# Editing a minibinder against ribosomal protein bS6

The target is small ribosomal subunit protein bS6 from Chlamydia caviae.

Target sequence: MKEKKAQLYEGAYVFSVTLSEEARRKALEKVTSGITNYGGEILKIHDQGRKKLAYTIRGAREGYYYLIYFTVVPGVIAELWKEYHLNEDLLRFLTLKADAVKEVLEFASLPE

Starting binder sequence: GYSMANLARAIDRAFTEPQPGISAKEMLARIMRAGKEEGDAAEMIAKLRRQMGPKTSDSEFILMLTVADRAKIERNLRKR

Predicted structure:
């Protein structure tokens, strides 16, 4: 495809809480280097910490959440999905088109 | 009452499909379609979306569905 430009995406990544701190760092690095290996650019990483899950994912009730703003040519998203699907450290991943990088992020919550 | 198992199955089904970098609006539509196939899940998702309010973006709502405390979700589903 000619003249495809990089677009902004918001990626949510949930890692297993069974990972050691070192293994989690390496798992995050694998995600970010996967993006850059396809010519993308990492703009912001929000470490959201350890969060309870609303429901169990593959037996897990918690996960480590990262939100990453990055750019890639849109055709790259399908390739990232294939890599993520094979990544056993990722409990869940979500990639959405984004309009802007959020420089400060707090998770939205349900009202009291 | 509402079934959290139905909600969980709807969300898991929607998130398991390939994700080609769609908009949050398109992803929410996918979640709602999955919810219509899982008992009362679509009603739950719609109610929770209303309770988050119009200032919360669709992407923030989608992320909330994956992190929110089960007890908090259940309390909000019991509200009018």
């Amino acid at each position: 495809m000619k003249e495809k430009k990089a677009q902004l995406y918001e990626g949510a990544y949930v890692f297993s809480v069974t990972l050691s701190e070192e293994a989690r760092r390496k798992a995050l690095e694998k995600v970010t280097s996967g993006i850059t290996n396809y010519g993308g650019e990492i703009l912001k990483i929000h470490d959201q910490g350890r969060k309870k899950l609303a429901y169990t994912i593959r037996g897990a009730r918690e996960g480590y959440y990262y939100l990453i703003y990055f750019t890639v040519v849109p055709g790259v998203i399908a390739e990232l999905w294939k890599e993520y699907h094979l990544n056993e450290d990722l409990l869940r991943f979500l990639t959405l088109k984004a309009d802007a990088v959020k420089e400060v992020l707090e998770f939205a919550s349900l009202p009291e | 009452g509402y079934s959290m198992a139905n909600l969980a199955r709807a969300i898991d089904r929607a998130f398991t499909e390939p994700q080609p970098g769609i908009s949050a609006k398109e992803m929410l539509a996918r979640i709602m379609r999955a919810g219509k196939e899982e008992g009362d899940a679509a009603e739950m998702i719609a109610k929770l979306r209303r309770q988050m309010g119009p200032k919360t973006s669709d992407s923030e709502f989608i992320l909330m569905l994956t992190v929110a405390d089960r007890a908090k979700i259940e309390r909000n589903l019991r509200k009018r």

Every structure and every shift in binding described here comes from computation, not from measurement.

## Glu17 to Ile

The binder's Glu17 sits in a loop and only grazes the target's Trp81. Does a hydrophobic isoleucine make more of that aromatic neighbour?

Predicted affinity hardly moves, so the starting design remains the baseline, the best design so far and the one that receives the next edit. Ile17 is just as marginal a partner for Trp81, and a hydrogen bond from binder Thr66 to target Tyr65 disappears. The position seems too peripheral for hydrophobicity to pay.

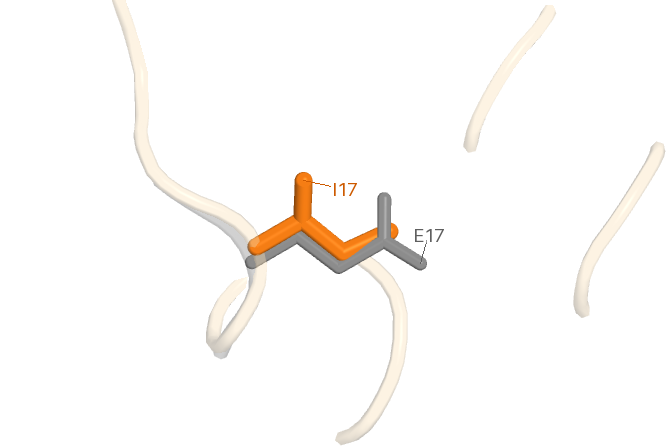
Glu17 to Ile, with the old side chain gray and the new one orange; target residues, blue in close-ups, are too distant to appear here. Throughout, dashed lines are the polar contacts of just the one model drawn; only those that persist from model to model count as bonds in the text.

## Ser23 to Trp

Ser23, in the same binder loop, lies at the fringe of the target's Leu96 and Lys97. What happens when tryptophan takes its place?

The mutant is expected to be a far weaker binder and is set aside. It cannot be placed reliably on the target, so its contacts are unknown. Possibly the loop has no room for so large a ring.

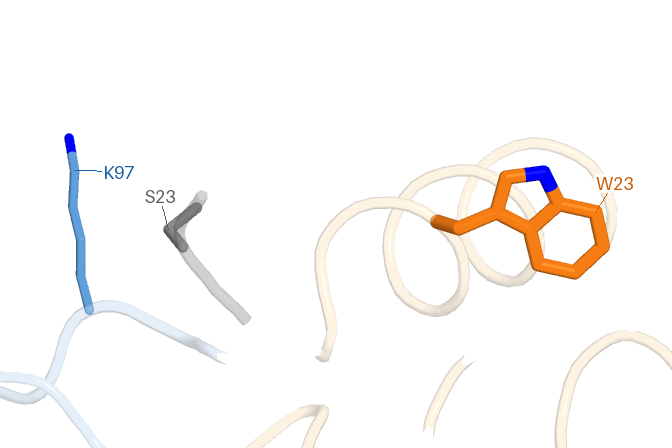
Ser23 to Trp near target Lys97, with the mutant laid onto the earlier design's pose.

## Arg70 to Val

At the start of the binder's fifth helix, Arg70 brushes the target's Ala54. How does a short, branched valine compare?

It ranks about the same, and the baseline keeps arginine. Val70 does settle against Ala54, but that contact alone is apparently too little to matter.

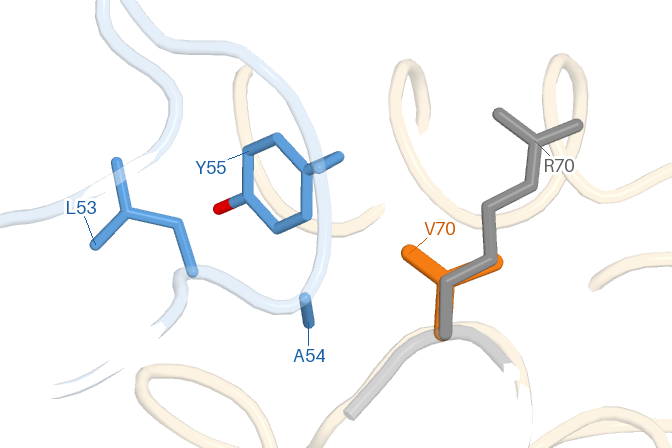
Arg70 to Val beside target Leu53, Ala54 and Tyr55.

## Pro18 to Val

The binder's loop residue Pro18 rests on the target's Trp81. What comes of trading its rigid ring for valine?

The edit is predicted to be harmless, though it is not carried forward. Val18 still meets Trp81 while the loop's contacts shift. Binder Gln19 lets go of target Trp81, Leu94 and Thr95, but binder Pro20 reaches target Ile77 and Trp81, and binder Gly21 forms a backbone hydrogen bond with target Thr95. The gains and losses may cancel.

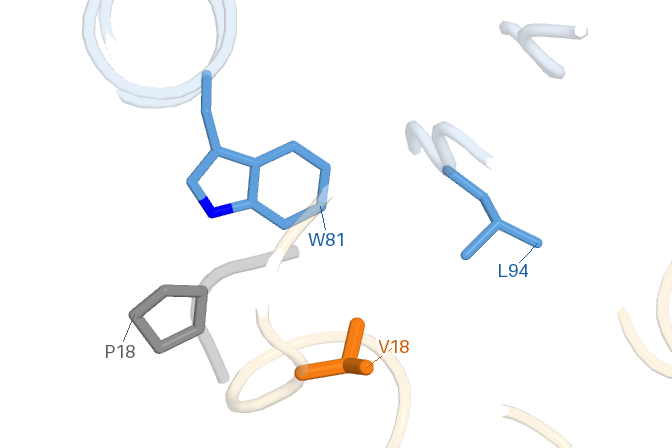
Pro18 to Val near target Trp81 and Leu94, with the old binder laid onto the new pose.

## Leu63 to His

Leu63, in the binder's fourth helix, lies against the target's Leu67. How does polar histidine fare in place of this hydrophobic residue?

Predicted affinity rises, and the mutant becomes the baseline. His63 hydrogen-bonds to the target's Glu10 and Tyr65 and leans on its Phe107, while binder Thr66 loses its bond to Tyr65. The new bonds need not be the cause, since the gain could come from removing a leucine that sits poorly beside polar groups.

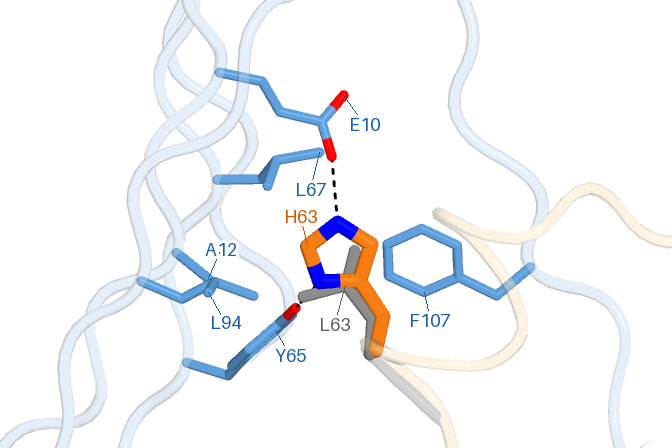
Leu63 to His among target Glu10, Tyr65, Leu67 and Phe107.

## Gly21 to Tyr

The binder's loop residue Gly21 passes lightly by the target's Tyr9, Ile77, Thr95 and Lys97. What does a tyrosine do among these neighbours?

This mutant is predicted to bind more weakly, so glycine stays. Tyr21 reaches target Ile77, and binder Met4 and Leu7 meet target Tyr55. However, binder Gln19 loses its packing against target Trp81 and Leu94 and its hydrogen bond to the backbone of target Phe93. Fitting in the ring probably disturbs a more useful part of the loop.

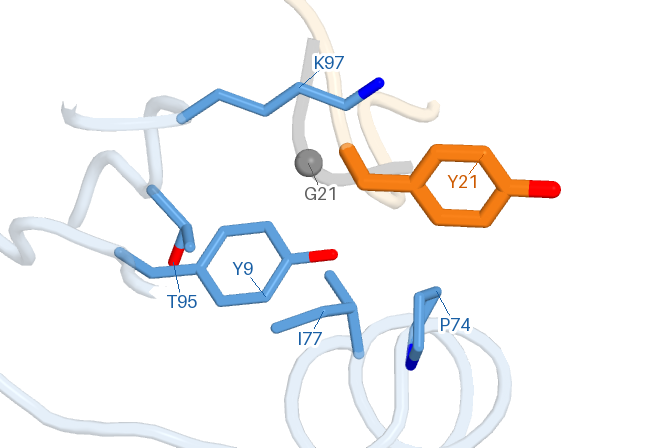
Gly21 to Tyr among target Tyr9, Ile77, Thr95 and Lys97.

## Ile62 to Phe

From the binder's fourth helix, Ile62 makes only glancing contact with the target's Leu94 and Leu96. Can the larger phenylalanine close the gap?

The mutant ranks worse and is dropped. Phe62 engages those leucines no better. Although binder His63 gains contact with target Leu67, binder Gln19 loses its hydrogen bond to target Phe93, and binder Asp69 its salt bridge to target Lys52. The added bulk may shift how the binder sits.

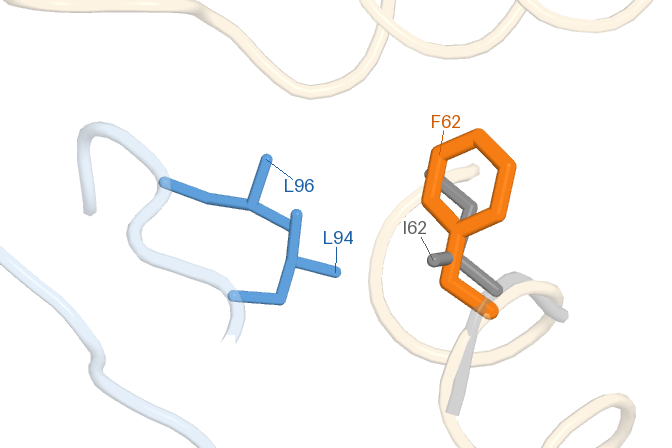
Ile62 to Phe beside target Leu94 and Leu96.

## Arg70 to Pro

The binder's Arg70 still only skims the target's Ala54. How does proline, which restricts the backbone, do at the start of this helix?

The edit is predicted to be helpful and joins the baseline. Pro70 nestles against target Leu53 and Ala54. Binder Asp12 gains packing and a hydrogen bond with target Tyr55, and binder Asp69 presses against target Lys52, though binder Phe15 leaves target Leu94. Proline often suits a helix's first turn, and since valine made no difference, the ring's shape or rigidity probably counts for more than hydrophobicity.

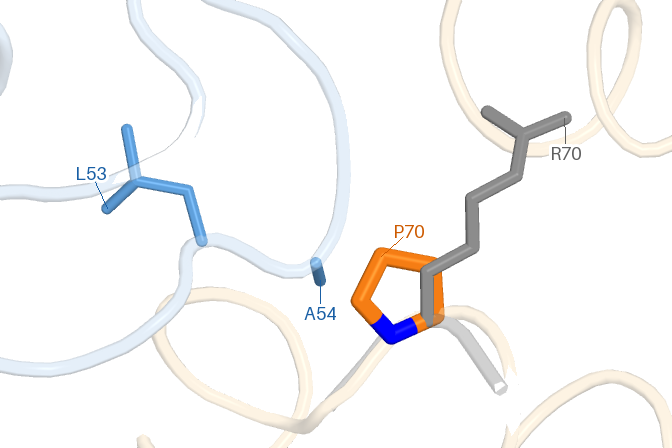
Arg70 to Pro beside target Leu53 and Ala54.

## Asp69 to Gln

In the binder loop just before that proline, Asp69 lies against the target's Lys52 and forms a salt bridge with it. What follows from a longer, uncharged glutamine?

Predicted affinity falls sharply, and aspartate is retained. Gln69 still touches Lys52 but cannot pair with its charge. Binder Asp12 also loses its hydrogen bond to target Tyr55, and binder Pro70 and Lys72 lose packing with target Leu53 and Glu112, respectively. The charge pair likely helps hold this whole region in place.

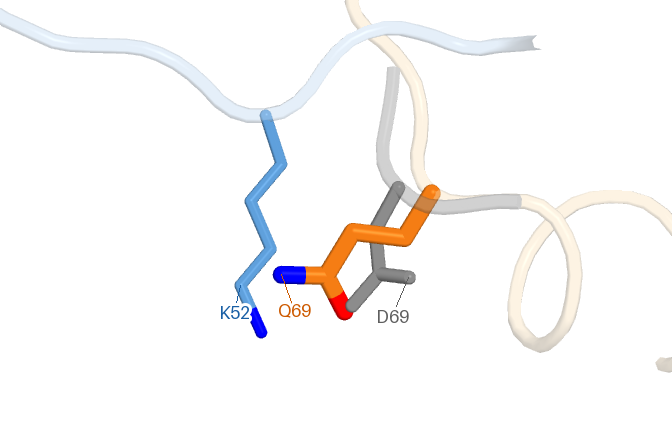
Asp69 to Gln beside target Lys52.

## Ile22 to Leu

The binder's loop residue Ile22 holds the target's Lys97 through a hydrogen bond between their backbones. Does switching to its isomer leucine matter?

The mutant is predicted to bind more tightly and takes over as the baseline. Leu22 keeps the same backbone bond, and binder Ile62 now rests on target Leu94. Moving the side chain's branch away from the backbone may ease the loop's fit, but the contacts do not clearly explain the gain.

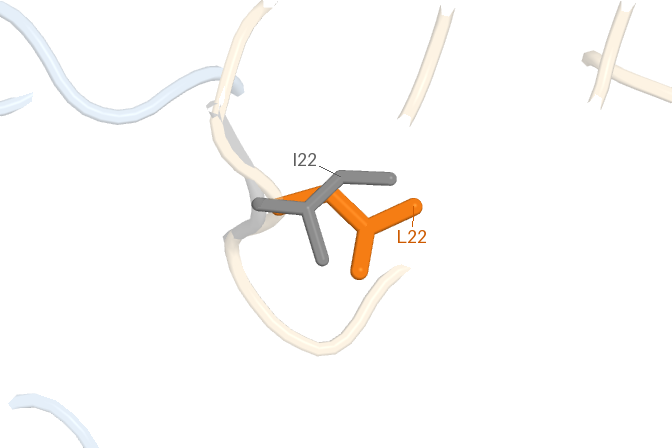
Ile22 to Leu, with no target residue near enough to be drawn.

## Ala8 to Trp

Ala8, on the binder's first helix, sits against the target's Tyr55. What does the much broader surface of tryptophan bring?

Predicted binding is essentially unchanged, and alanine stays. Trp8 covers target Ala54 as well as Tyr55, while binder Pro70 slips off target Leu53. There seems to be room for bulk here, but no net reward.

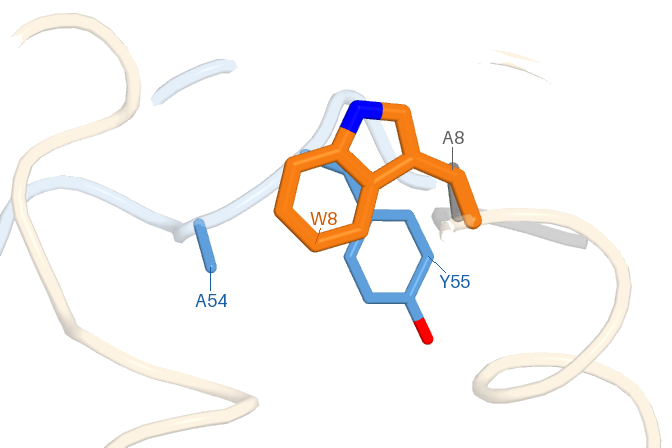
Ala8 to Trp beside target Ala54 and Tyr55.

## Gly21 to Ser

Gly21 of the binder has only faint contact with the target's Tyr9, Ile77, Thr95 and Lys97. How does a small, polar serine behave in this loop?

It ranks level with the baseline and is not adopted. Ser21 hydrogen-bonds to target Tyr9 and lies against both that residue and target Pro74, while binder Ile62 parts from target Leu94. Taken with the tyrosine mutant, this suggests that the position accepts a small side chain more readily than a large one.

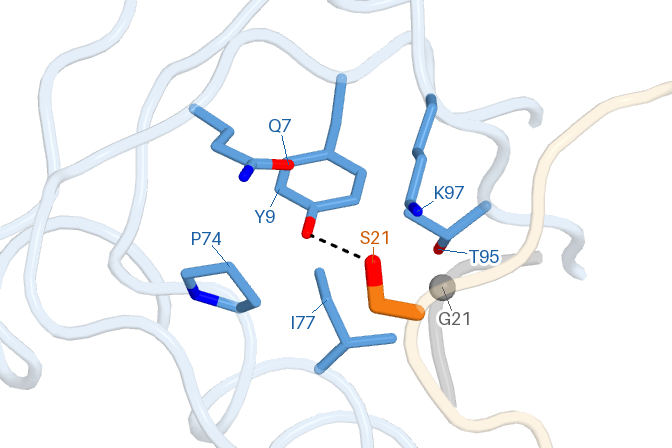
Gly21 to Ser among target Tyr9, Pro74, Ile77 and Thr95.

## Ala68 to Met

The binder's loop residue Ala68 shares a backbone hydrogen bond with the target's Ala54. What changes when methionine extends its reach?

Predicted affinity holds steady, as does the baseline. Met68 keeps the bond and reaches target Ser109 and Leu110, and binder Lys72 and Lys79 add hydrogen bonds to the target's tail. Among the losses, binder Ile73 leaves Leu110 and binder Pro70 leaves target Leu53. Methionine appears mainly to redistribute contacts.

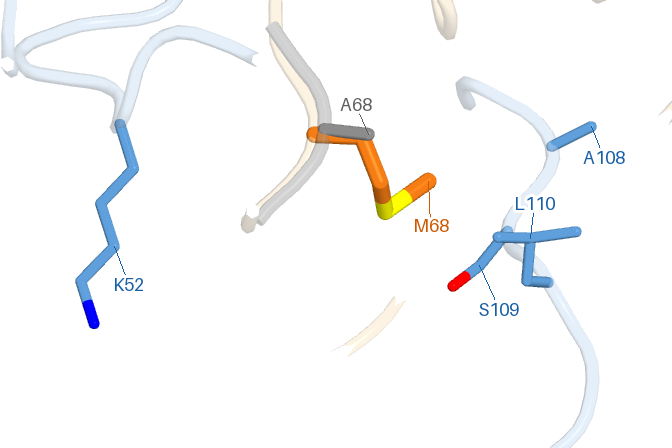
Ala68 to Met near target Lys52, Ala108, Ser109 and Leu110.

## Pro70 to Arg

The binder's Pro70 lies against the target's Leu53 and Ala54. With leucine now at binder position 22, what does restoring arginine do?

The mutant is expected to be a weaker binder, so proline remains. Arg70 scarcely reaches Ala54, and packing is lost between binder Asp12 and target Tyr55, binder Gln19 and target Leu94, and binder Lys72 and target Glu112. This supports the idea that proline helps seat the binder beyond its immediate neighbours.

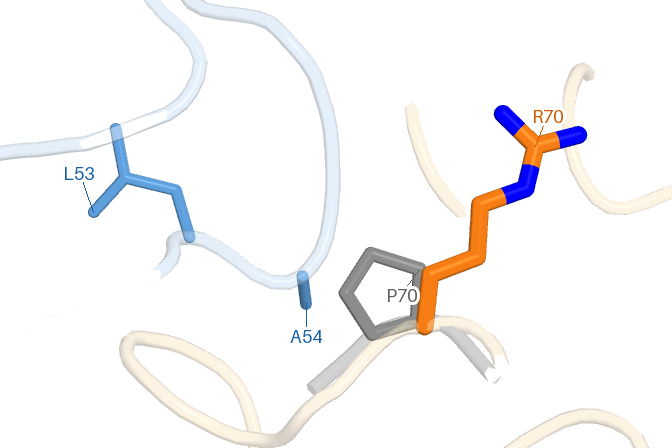
Pro70 to Arg beside target Leu53 and Ala54.

## Ala24 to Gly

Ala24, in the binder's second helix, is just within reach of the target's Leu96. Does removing its methyl group make a difference?

The edit is predicted to be harmless but is not kept. Gly24 is similarly loose beside Leu96, and binder Thr56 loses contact with target Ala108. The methyl group probably contributes little to the interface.

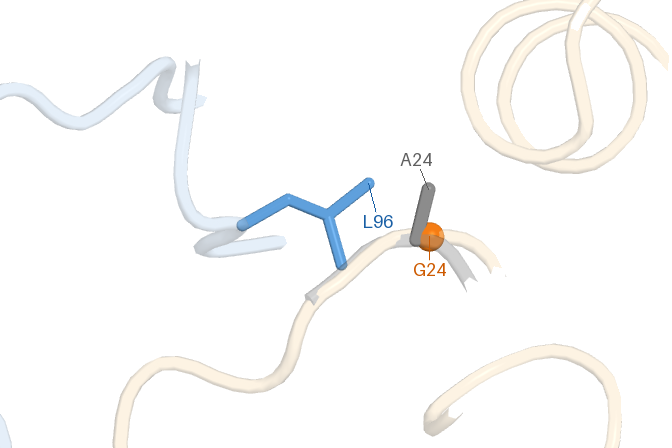
Ala24 to Gly near target Leu96.

## His63 to Ala

The binder's His63 hydrogen-bonds to the target's Glu10 and Tyr65 and rests on its Phe107. What happens when it is trimmed to alanine?

The mutant ranks about the same, leaving histidine in the baseline. Ala63 merely grazes Tyr65. Binder Val67 picks up Phe107 and binder Ala68 gains a backbone bond with target Lys52, while binder Thr56 and Ile62 lose packing. Histidine's hydrogen bonds thus look dispensable, and its earlier advantage may owe more to the removal of leucine.

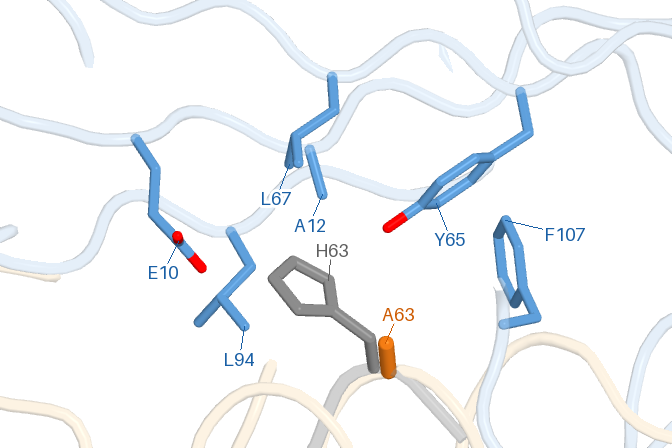
His63 to Ala among target Glu10, Tyr65, Leu67 and Phe107.

## His63 to Lys

One partner of the binder's His63, alongside target Tyr65 and Phe107, is the target's negatively charged Glu10. How does a positively charged lysine compare?

Predicted affinity stays about level, and histidine again remains. Lys63 lies along Glu10 and forms a salt bridge with it, while binder Gln19 and Thr56 lose contact with target Leu94 and Ala108, respectively. Histidine, alanine and lysine fare alike with quite different contacts, so no particular interaction seems required here.

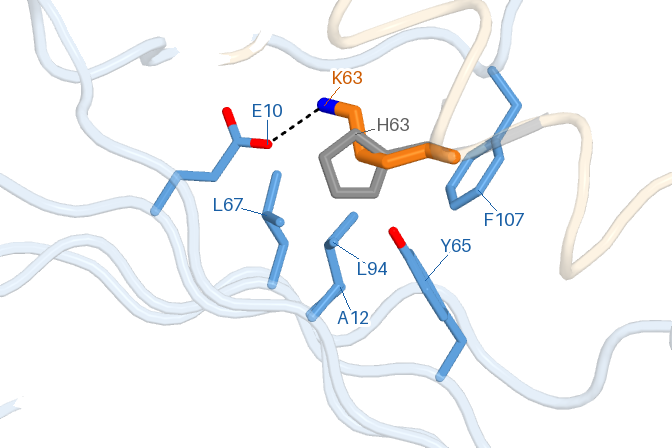
His63 to Lys among target Glu10, Tyr65, Leu67 and Phe107.

## Met64 to Thr

Met64, in the binder's fourth helix, is among the residues surrounding the target's Leu110. What is the effect of a shorter, more polar threonine?

The mutant is expected to bind about as well, and the baseline is unchanged. Threonine still reaches Leu110, which suggests that this contact does not need methionine's full length.

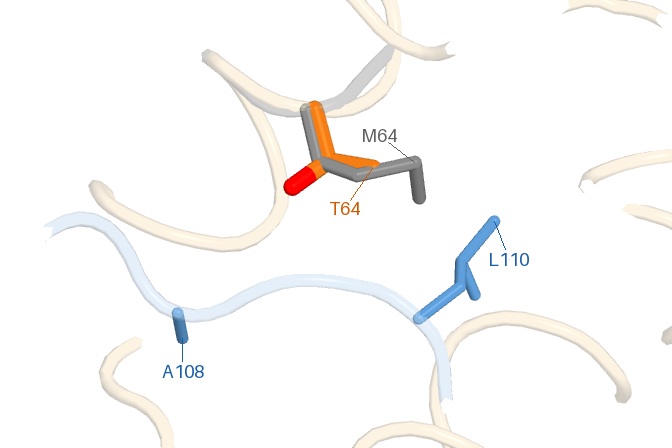
Met64 to Thr near target Ala108 and Leu110.

## Ser23 to Thr

The binder's loop residue Ser23 lightly brushes the target's Leu96 and Lys97. How does threonine fare, keeping the hydroxyl and adding a methyl group?

The ranking hardly changes, so serine stays. Thr23 makes the same faint contacts. The position apparently tolerates a modest increase in size, though not the bulk of tryptophan.

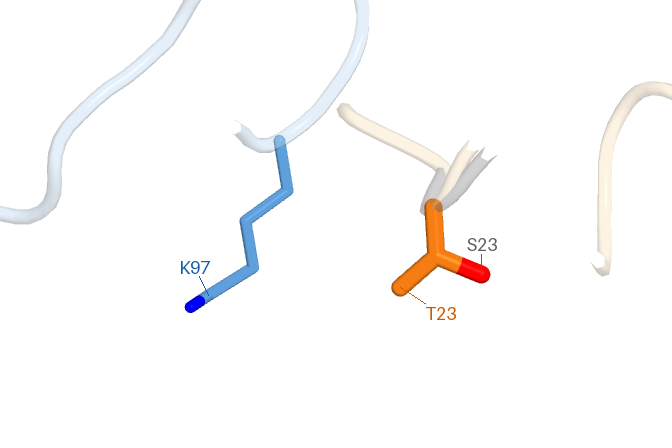
Ser23 to Thr near target Lys97.

## The resulting design

The best design overall carries Leu63 to His, Arg70 to Pro and Ile22 to Leu. It ranks far better than the start, and its interface is predicted with confidence.

Final binder sequence: GYSMANLARAIDRAFTEPQPGLSAKEMLARIMRAGKEEGDAAEMIAKLRRQMGPKTSDSEFIHMLTVADPAKIERNLRKR

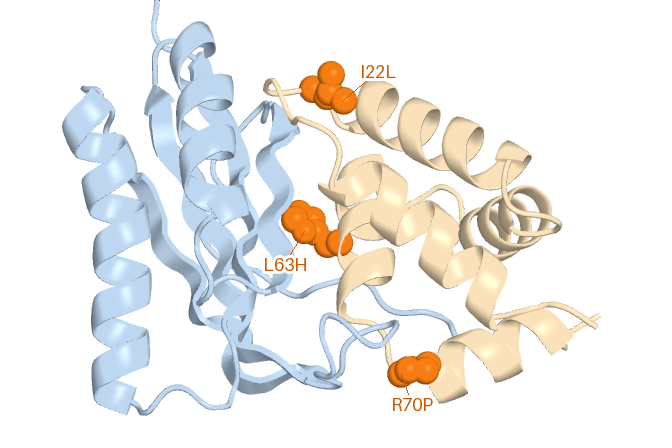
The whole final complex, with the target pale blue, the binder pale orange and the side chains that differ from the start as orange spheres.

## What this target wants from a binder

The clearest predicted preferences lie along the target's Lys52 to Tyr55. They favor a negatively charged aspartate at binder position 69, paired with Lys52, followed by proline at 70 against target Leu53 and Ala54. Binder Thr66 and Ala68 hold Ala54 through backbone hydrogen bonds. Binder Ala8, Ile11 and Asp12 meet Tyr55, and Asp12 also pairs with target Arg92.

Along the target's Trp81 and its strand from Phe93 to Lys97, the predictions favor a binder loop with Gln19 well seated, leucine at 22 and small residues at 21 and 23. Nearby, the binder's hydrophobic Met27 and Ile62 cover target Leu94. At binder position 63, histidine is favored over leucine, and alanine or lysine serves about as well as histidine.

In the modelled complex, Leu110 in the target's tail is surrounded by binder Leu48, Met52, Met64, Lys72, Ile73 and Asn76. This largely nonpolar packing tolerates threonine at 64 and gains nothing from methionine at 68.

The predictions argue against large aromatic residues at binder positions 21, 23 and 62, neutral glutamine at 69 and arginine at 70. They favor judging an edit across the whole interface, because a new contact at the edited position often comes with a loss elsewhere.